# Interface substitutions in an antibody Fv against an XRE family regulator

The target is an XRE family transcriptional regulator from Cyanophyceae.

Target sequence: MLMDVVRQIKVTIPDLSQKIKEAREKDGRSVQVLATSAGISTAYWYQIEQEKRQWISEETLRGIEQALGLDLGVRFDD

Starting Fv, with heavy (HC) and light (LC) chains each numbered sequentially: VH: QVQLVQSGAEVKKPGASVKVSCKASGYTFTDHEINWMRQAPGQGLEWMGWIMTGFDITKYADKFQGRVTFTLDTSISTAYMELSRLRSDDTAVYYCARLDLGEHGEAYWGQGTLVTVSS VL: DVVMTQSPLSLPVTLGQPASISCRSSQSLLVNNRLNFLHWYLQKPGQSPQLLIYKASNRASGVPDRFSGSGSGTDFTLKISRVEAEDVGVYYCMQKYYLPLTFGQGTKLEIK

Computed backbone of the complex, before any changes:
Amino acid sequence: MLMDVVRQIKVTIPDLSQKIKEAREKDGRSVQVLATSAGISTAYWYQIEQEKRQWISEETLRGIEQALGLDLGVRFDD
Amino acid sequence: QVQLVQSGAEVKKPGASVKVSCKASGYTFTDHEINWMRQAPGQGLEWMGWIMTGFDITKYADKFQGRVTFTLDTSISTAYMELSRLRSDDTAVYYCARLDLGEHGEAYWGQGTLVTVSS
Amino acid sequence: DVVMTQSPLSLPVTLGQPASISCRSSQSLLVNNRLNFLHWYLQKPGQSPQLLIYKASNRASGVPDRFSGSGSGTDFTLKISRVEAEDVGVYYCMQKYYLPLTFGQGTKLEIK
């Protein structure tokens, strides 16, 4: 069996937390519904909005985009 | 055990303000939201809004926008609801509640605070 | 706002008999095609509301198994298989899908 060595890539997105918060405020659904749709907890959703997380996974980001029905413009170059 | 304990009954005149406290225990206060509801005598339940206790983020129901303010004192795990310019139809029992219904079914209500508004 | 409509509003029941309460919402409460953000409370005389059923069909901790919830989307039902004296009070459905949170008008269950 082969052993993989992994290098992580970070992409810094200005105002991502604010964009998510504004989209949620326009949505009209409760945070619990949106977080459930995104596959994360309500607490984690709020932590993302408040910039309490230094990074989030691509999976989490795509879940949030799907829940809100929008494209936040995040792309990874590899 | 999670517990929400509210301040005692109040009698107010029209035009005054009332501030109801809600002291939480048995959990990490800043990890949850506090909802405020009221119930007029013989009537159903009405949501007034909520506050996210970790960030002092509020949402007020449109009916109460401009008259209600939610505040916190996190050092004593206490939420406050202040309702101003009281009218006789604000006579109700006011409740605070922690409603975590998304993943696990946890709902905890305070005992209620009767606010009577009469001339 | 989502309008929650309960039926009946008054429900006299003989002890030991079943009871059924309907709740209809003006908007779908369904998430991910399987989770409904519809909840049931019982408010016993002189008490705060207590959670009976969350997400349409899940009994809250300590709730007897004679209580059950069903339904999806806009139509929901609370059933009590055998009414006991301690079940007297007002039953509310509540949606936590949209803000503002909204309640049904209440169903007053009484022993006749």

All structures and binding outcomes described here are computational predictions, not measurements.

## The light-chain loops

The first variant carries LC Leu35Tyr/Phe37Tyr in CDR-L1. The starting design cannot be placed reliably on the target, so neither original residue has assignable contacts. In this variant, predicted recognition of the target is poorer. Its placement is also uncertain, leaving the decline unexplained, and the starting design remains the current lead.

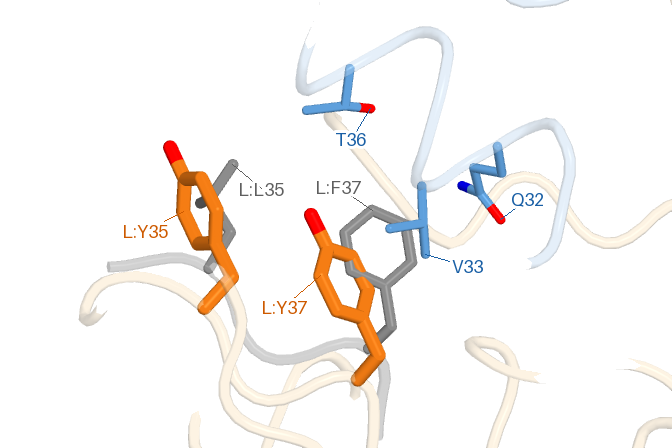
LC Leu35Tyr/Phe37Tyr, with old side chains in gray, new ones in orange, and target Gln32, Val33 and Thr36 in blue. Each close-up shows one of several predicted models, with close polar atoms joined by dashes; only those that persist from model to model count as bonds in the text.

LC Leu99Trp enlarges a CDR-L3 residue whose contacts are likewise unknown. This form is predicted to perform better than the current lead and replaces it. LC Trp99 lies against target Ser30 and forms a main-chain hydrogen bond with the backbone of target Gly28. Since leucine could make the same bond, the larger side chain may help by settling the loop in place.

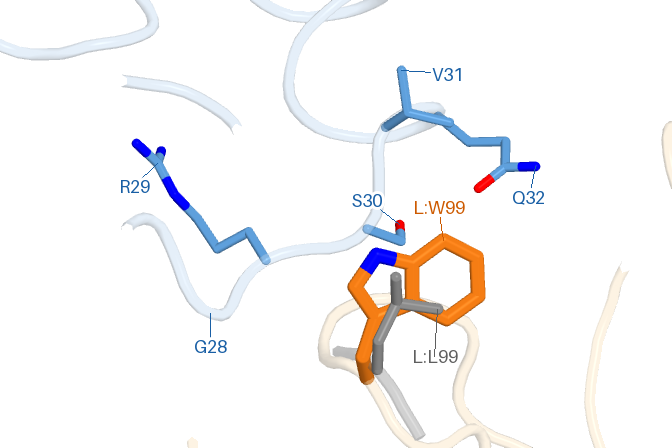
LC Leu99Trp beside target residues Gly28 to Gln32.

## Contacts around target Tyr46 and Gln32

HC Met52Ile alters a CDR-H2 residue that rests against target Thr42 and Ala43. Following this substitution, the target is expected to be bound less well than by the current lead. No dependable binding mode emerges, perhaps because isoleucine, branched close to the backbone, fits poorly where flexible methionine lay.

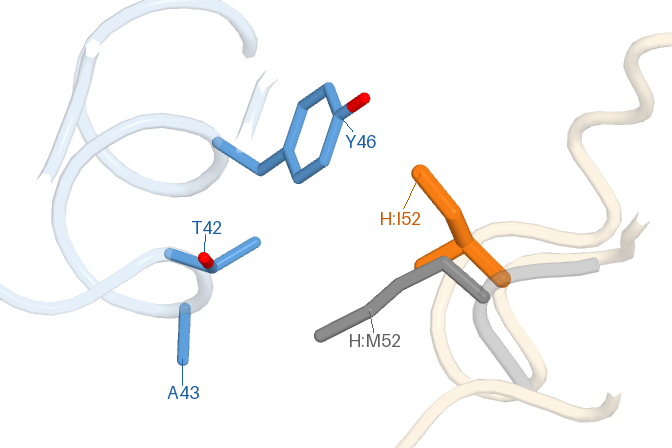
HC Met52Ile, overlaid on the earlier pose, with target Thr42, Ala43 and Tyr46.

HC Glu33Leu/Trp50Met replaces a glutamate hydrogen-bonded to target Gln32 and a tryptophan packed against target Val31 and Tyr46. Modelled recognition is far poorer, and the Fv has no clear position on the target. Losing either the polar group or the broad aromatic surface could be responsible.

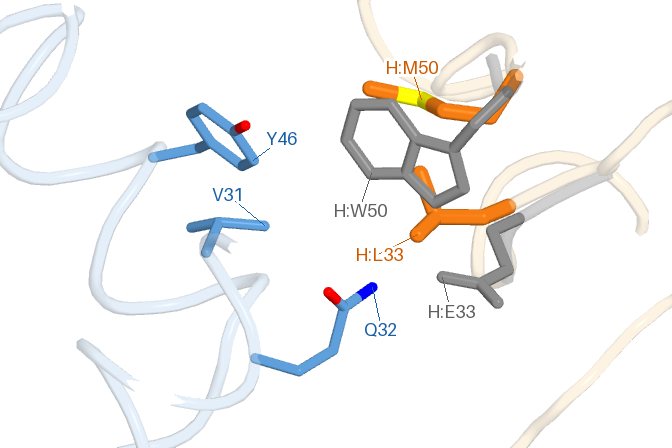
HC Glu33Leu/Trp50Met, overlaid on the earlier pose, with target Val31, Gln32 and Tyr46.

LC Phe37Ile removes a ring that covers Gln32, Val33 and Thr36 on a target helix. This form is computed to perform worse than the current lead. Its contacts cannot be assigned, but a shorter, branched side chain probably covers the helix less well than a flat ring.

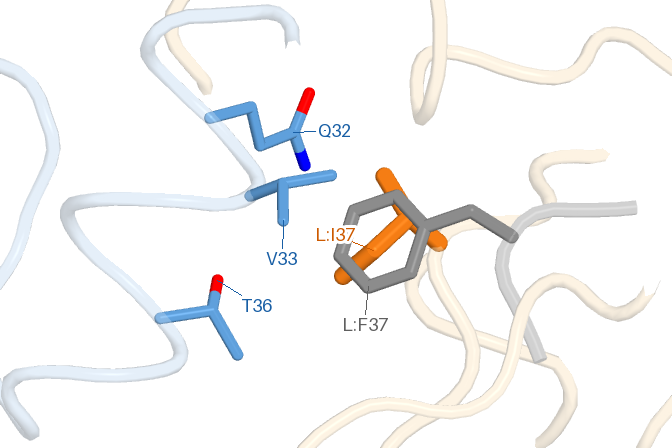
LC Phe37Ile with target Gln32, Val33 and Thr36.

## The target loop at Gly28 and neighbouring helices

The next variant combines HC Ile57Thr/LC Trp99Tyr. The isoleucine contacts target Tyr46, while the tryptophan meets target Gly28 and Ser30. Following these substitutions, the target is predicted to be bound better, and both are carried forward.

LC Tyr99 keeps the tryptophan's contacts and adds target Arg29, whereas HC Thr57 only grazes target Lys21 and Glu25. The Fv also shifts: HC Glu33 gains a hydrogen bond to target Tyr46, and HC Glu103 settles against target Ser41. Meanwhile, HC Trp50 leaves target Val31 and Tyr46, and HC Met52 leaves target Ala43. The gain may reflect this rearrangement and cannot be credited to either substitution alone.

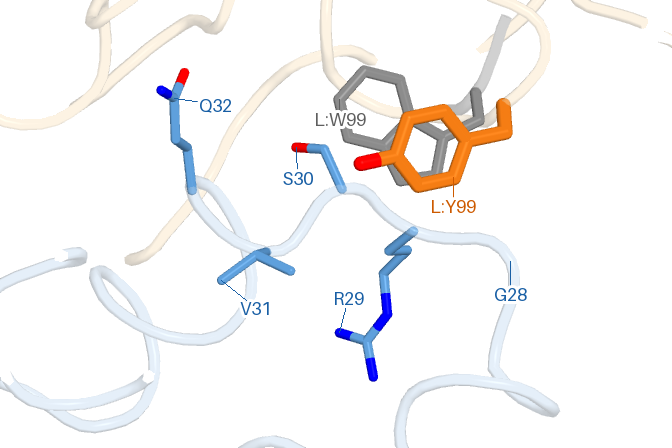
LC Trp99Tyr beside target residues Gly28 to Gln32.

HC Asp31Arg/HC Gly54Val/LC Tyr99Phe changes an aspartate salt-bridged to target Lys52, a glycine just reaching target Gln50, and the tyrosine on the target's Gly28 loop. Predicted recognition is far poorer than with the current lead, and no reliable complex results. Charge reversal beside a lysine is a plausible cause, although the added valine bulk or missing hydroxyl may contribute.

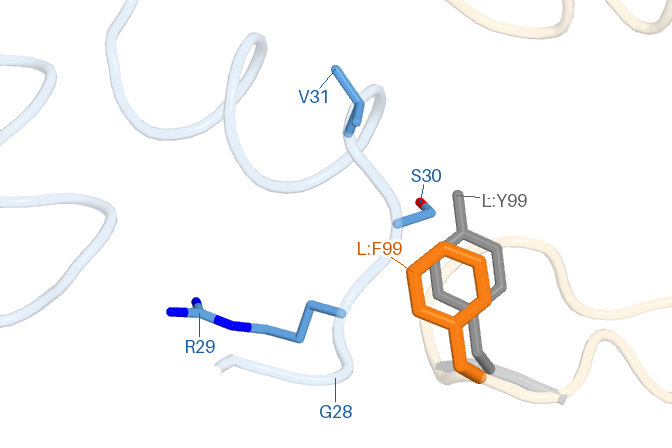
LC Tyr99Phe, overlaid on the earlier pose, with target residues Gly28 to Val31.

LC Phe37Asn puts a small amide in place of the ring lying over target Gln32, Val33 and Thr36. This form is predicted to perform far worse than the current lead, and its orientation is unresolved. Together with the milder decline for isoleucine on an earlier lead, this suggests that both hydrophobicity and ring shape matter here.

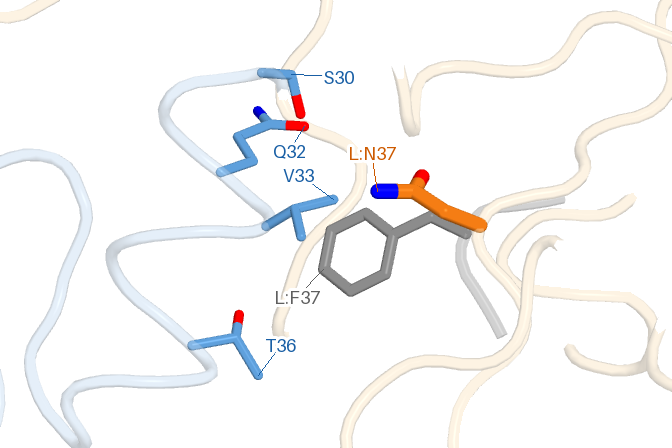
LC Phe37Asn with target Ser30, Gln32, Val33 and Thr36.

## CDR-H3 and its surroundings

In HC Trp50Gln/Glu103Tyr, the outgoing tryptophan only brushes target Arg24, while the glutamate contacts target Ser41 and hydrogen-bonds to the backbone of target Thr42. Following these substitutions, the target is expected to be bound less well than by the current lead. HC Gln50 makes slight contact with target Tyr46, and HC Tyr103 packs against target Ile40 and bonds to its backbone. LC Asn32 loses its hydrogen bond to the backbone of target Thr36. The new contacts apparently do not make up for those displaced, though either substitution could be at fault.

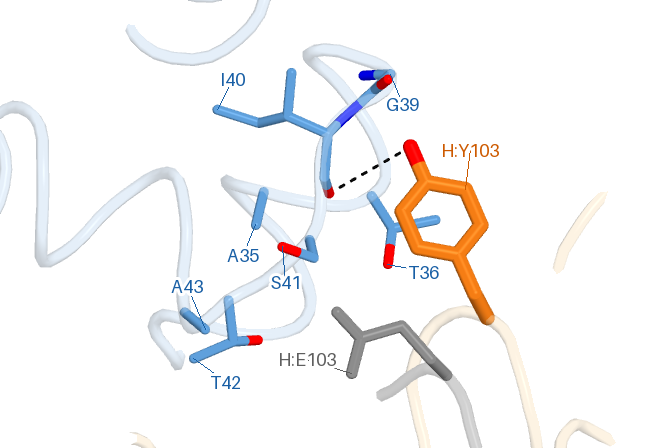
HC Glu103Tyr with target residues including Ile40, Ser41 and Thr42.

HC Leu99Pro/HC Asp100Ile/LC Tyr99Phe alters both CDR3 loops. The leucine's backbone hydrogen-bonds to target Gln32, the aspartate scarcely reaches that residue, and the tyrosine lies along target Gly28 to Ser30. Computed recognition is far poorer than with the current lead, with no trustworthy placement. Proline lacks an amide hydrogen and restricts the backbone, so it may disrupt the bond to target Gln32. However, both variants containing LC Phe99 fare badly, and its contribution cannot be excluded.

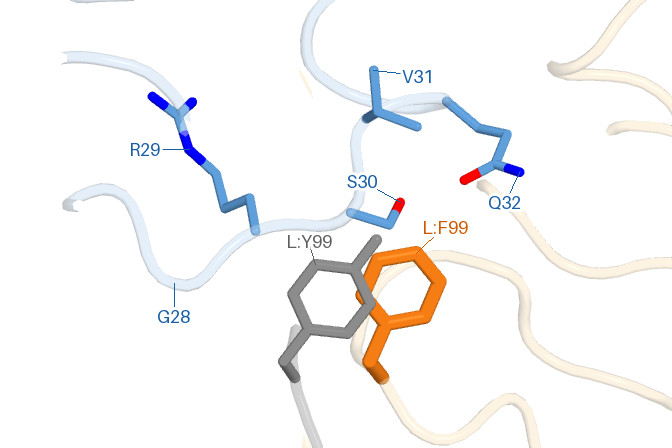
LC Tyr99Phe beside target residues Gly28 to Gln32.

HC Leu101Gln/LC Leu35Asn replaces two leucines, the first bonded through its backbone to target Gln32 and the second skimming target Thr36. The target is predicted to be bound about as well as by the current lead, which is retained. HC Gln101 touches target Gln32 only lightly, as LC Asn35 does target Thr36. Neither leucine side chain appears to contribute much.

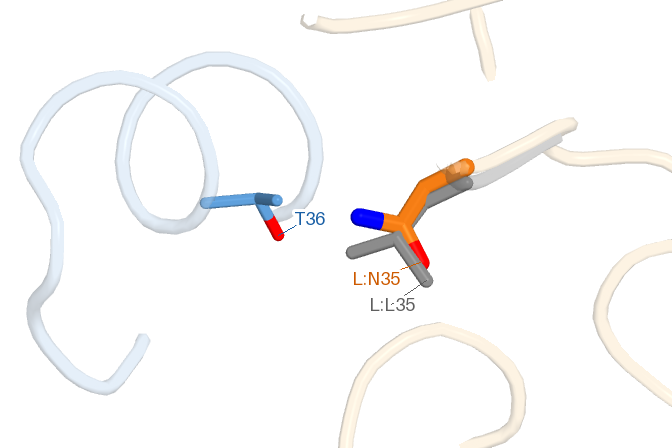
LC Leu35Asn with target Thr36.

HC Phe55Gln/Glu103Trp exchanges a ring resting on target Gln50 and the glutamate engaging target Ser41 and Thr42. Modelled recognition is poorer than with the current lead. HC Gln55 stays against target Gln50 and hydrogen-bonds to target Glu49. HC Trp103 spreads over target Thr36, Gly39, Ile40 and Ser41, bonding to the Ile40 backbone, while LC Asn32 again loses its bond to target Thr36. The contacts do not readily explain the decline, although bulk at HC 103 may be unfavourable.

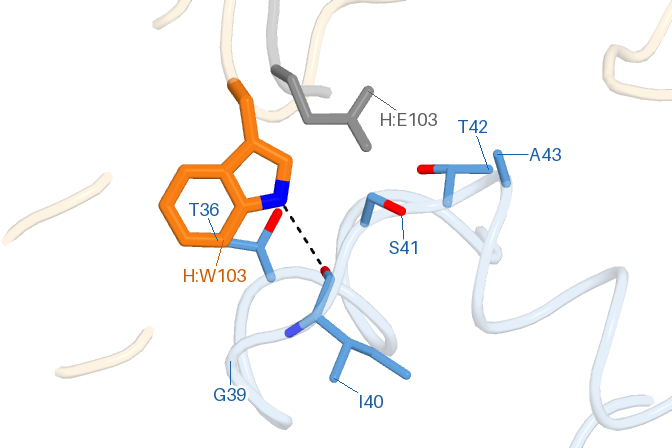
HC Glu103Trp with target Thr36 and Gly39 to Ala43.

## The target's Tyr46 helix and Arg29 loop

HC Met52Leu/HC Phe55Tyr/LC Tyr99Glu changes residues that contact, respectively, target Tyr46, Gln50 and the Gly28 to Ser30 loop. This form is predicted to perform far better and becomes the current lead.

HC Leu52 spans target Tyr46 and Gln50, and HC Tyr55 spans target Gln50 and Lys52. New hydrogen bonds join HC Asp31 to target Gln47 and HC Thr57 to target Gln50. LC Glu99 retains the backbone bond to target Gly28 and packing with Ser30, but no longer rests on Arg29. A closer heavy-chain fit along the helix may explain the gain, as might an acidic group near that arginine, but the effects cannot be separated. The bond from LC Asn32 to target Thr36 disappears here too, so it seems dispensable.

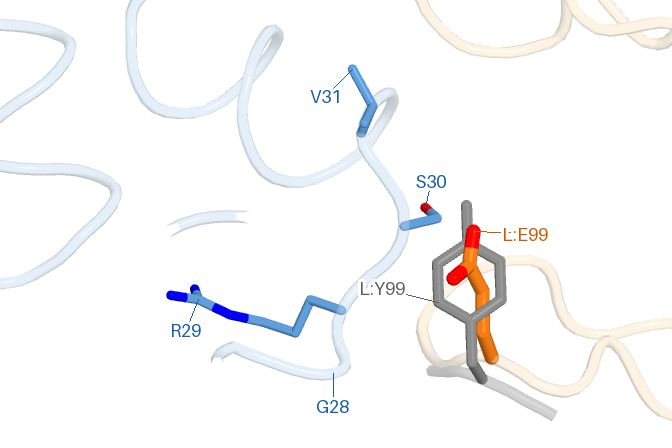
LC Tyr99Glu beside target residues Gly28 to Val31.

HC Glu33Gln/LC Tyr98Gln replaces a glutamate that packs against and hydrogen-bonds to target Tyr46, and a tyrosine lying on target Arg29. Following these substitutions, the target is expected to be bound less well than by the current lead. HC Gln33 preserves the glutamate's contacts, but LC Gln98 merely skirts target Gly28 to Ser30. LC Lys96 gains a hydrogen bond to target Gln32, while HC Asp31 loses its bond to target Gln47 and LC Glu99 its packing on target Ser30. Losing the ring may loosen CDR-L3, though the lost charge could also matter.

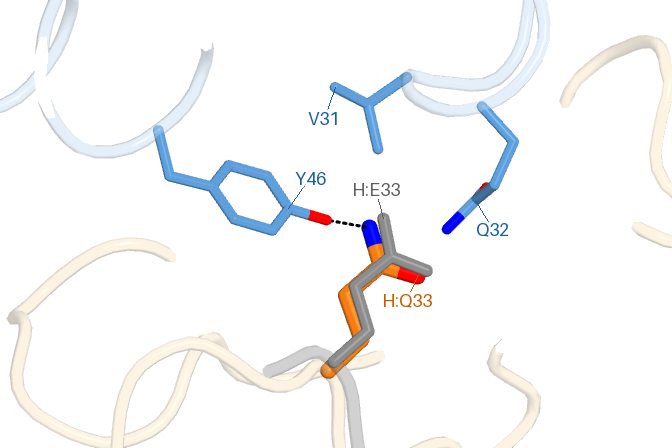
HC Glu33Gln with target Val31, Gln32 and Tyr46.

HC Glu103Leu/LC Tyr98Arg changes the residues lying against target Ser41 and Arg29, respectively. Predicted recognition is poorer than with the current lead. HC Leu103 still meets target Ser41, whereas LC Arg98 turns to target Gly28 and hydrogen-bonds to the backbone of target Asp27. LC Glu99 again loses its packing on target Ser30. Repulsion from target Arg29 is plausible, but the leucine may share responsibility.

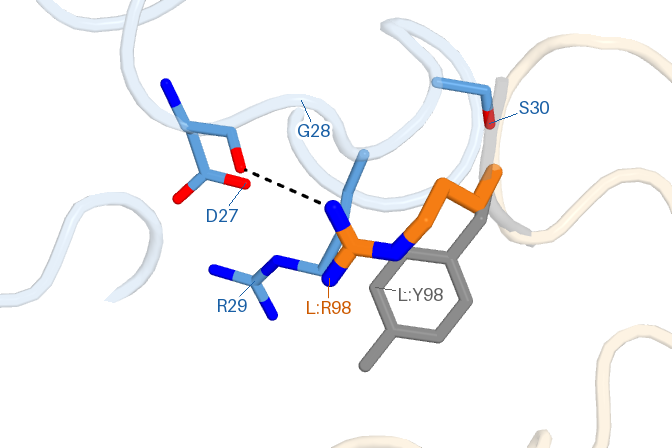
LC Tyr98Arg beside target residues Asp27 to Ser30.

## The interface as a whole

The best design overall carries HC Met52Leu/Phe55Tyr/Ile57Thr and LC Leu99Glu. It is predicted to bind far better than the starting Fv, and its interface is modelled with moderate confidence.

Final sequence: VH: QVQLVQSGAEVKKPGASVKVSCKASGYTFTDHEINWMRQAPGQGLEWMGWILTGYDTTKYADKFQGRVTFTLDTSISTAYMELSRLRSDDTAVYYCARLDLGEHGEAYWGQGTLVTVSS VL: DVVMTQSPLSLPVTLGQPASISCRSSQSLLVNNRLNFLHWYLQKPGQSPQLLIYKASNRASGVPDRFSGSGSGTDFTLKISRVEAEDVGVYYCMQKYYEPLTFGQGTKLEIK

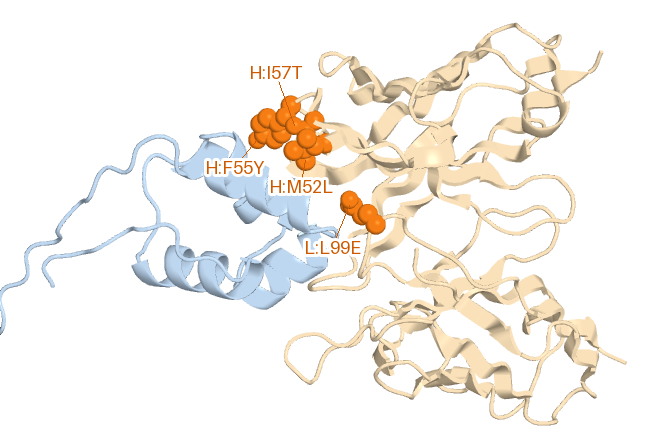
The final complex, with the target in pale blue, the binder in pale orange, and side chains that differ from the start as orange spheres.

In the light chain, the predictions favour phenylalanine at LC 37 over target Gln32, Val33 and Thr36, the preference best supported by single substitutions. LC Tyr97 and Tyr98 supply rings against target Arg29, while the backbones of LC 96, 97 and 99 hydrogen-bond to the same target loop. Glutamate suits LC 99, at least alongside the heavy-chain substitutions.

In the heavy chain, they favour hydrophobic or aromatic side chains at HC Trp50, Leu52 and Tyr55 against target Tyr46, Gln50 and Lys52. Polar HC Asp31, Glu33 and Thr57 hydrogen-bond to target Gln47, Tyr46 and Gln50, respectively. The CDR-H3 backbone holds target Gln32, and HC Glu103 rests on target Ser41.

The predictions disfavour smaller, non-aromatic residues at LC 37 and isoleucine at HC 52. Less certainly, because the substitutions came in groups, they argue against positive charge at HC 31, proline at HC 99, phenylalanine at LC 99, and replacement of HC Glu33, HC Trp50, HC Glu103 or LC Tyr98.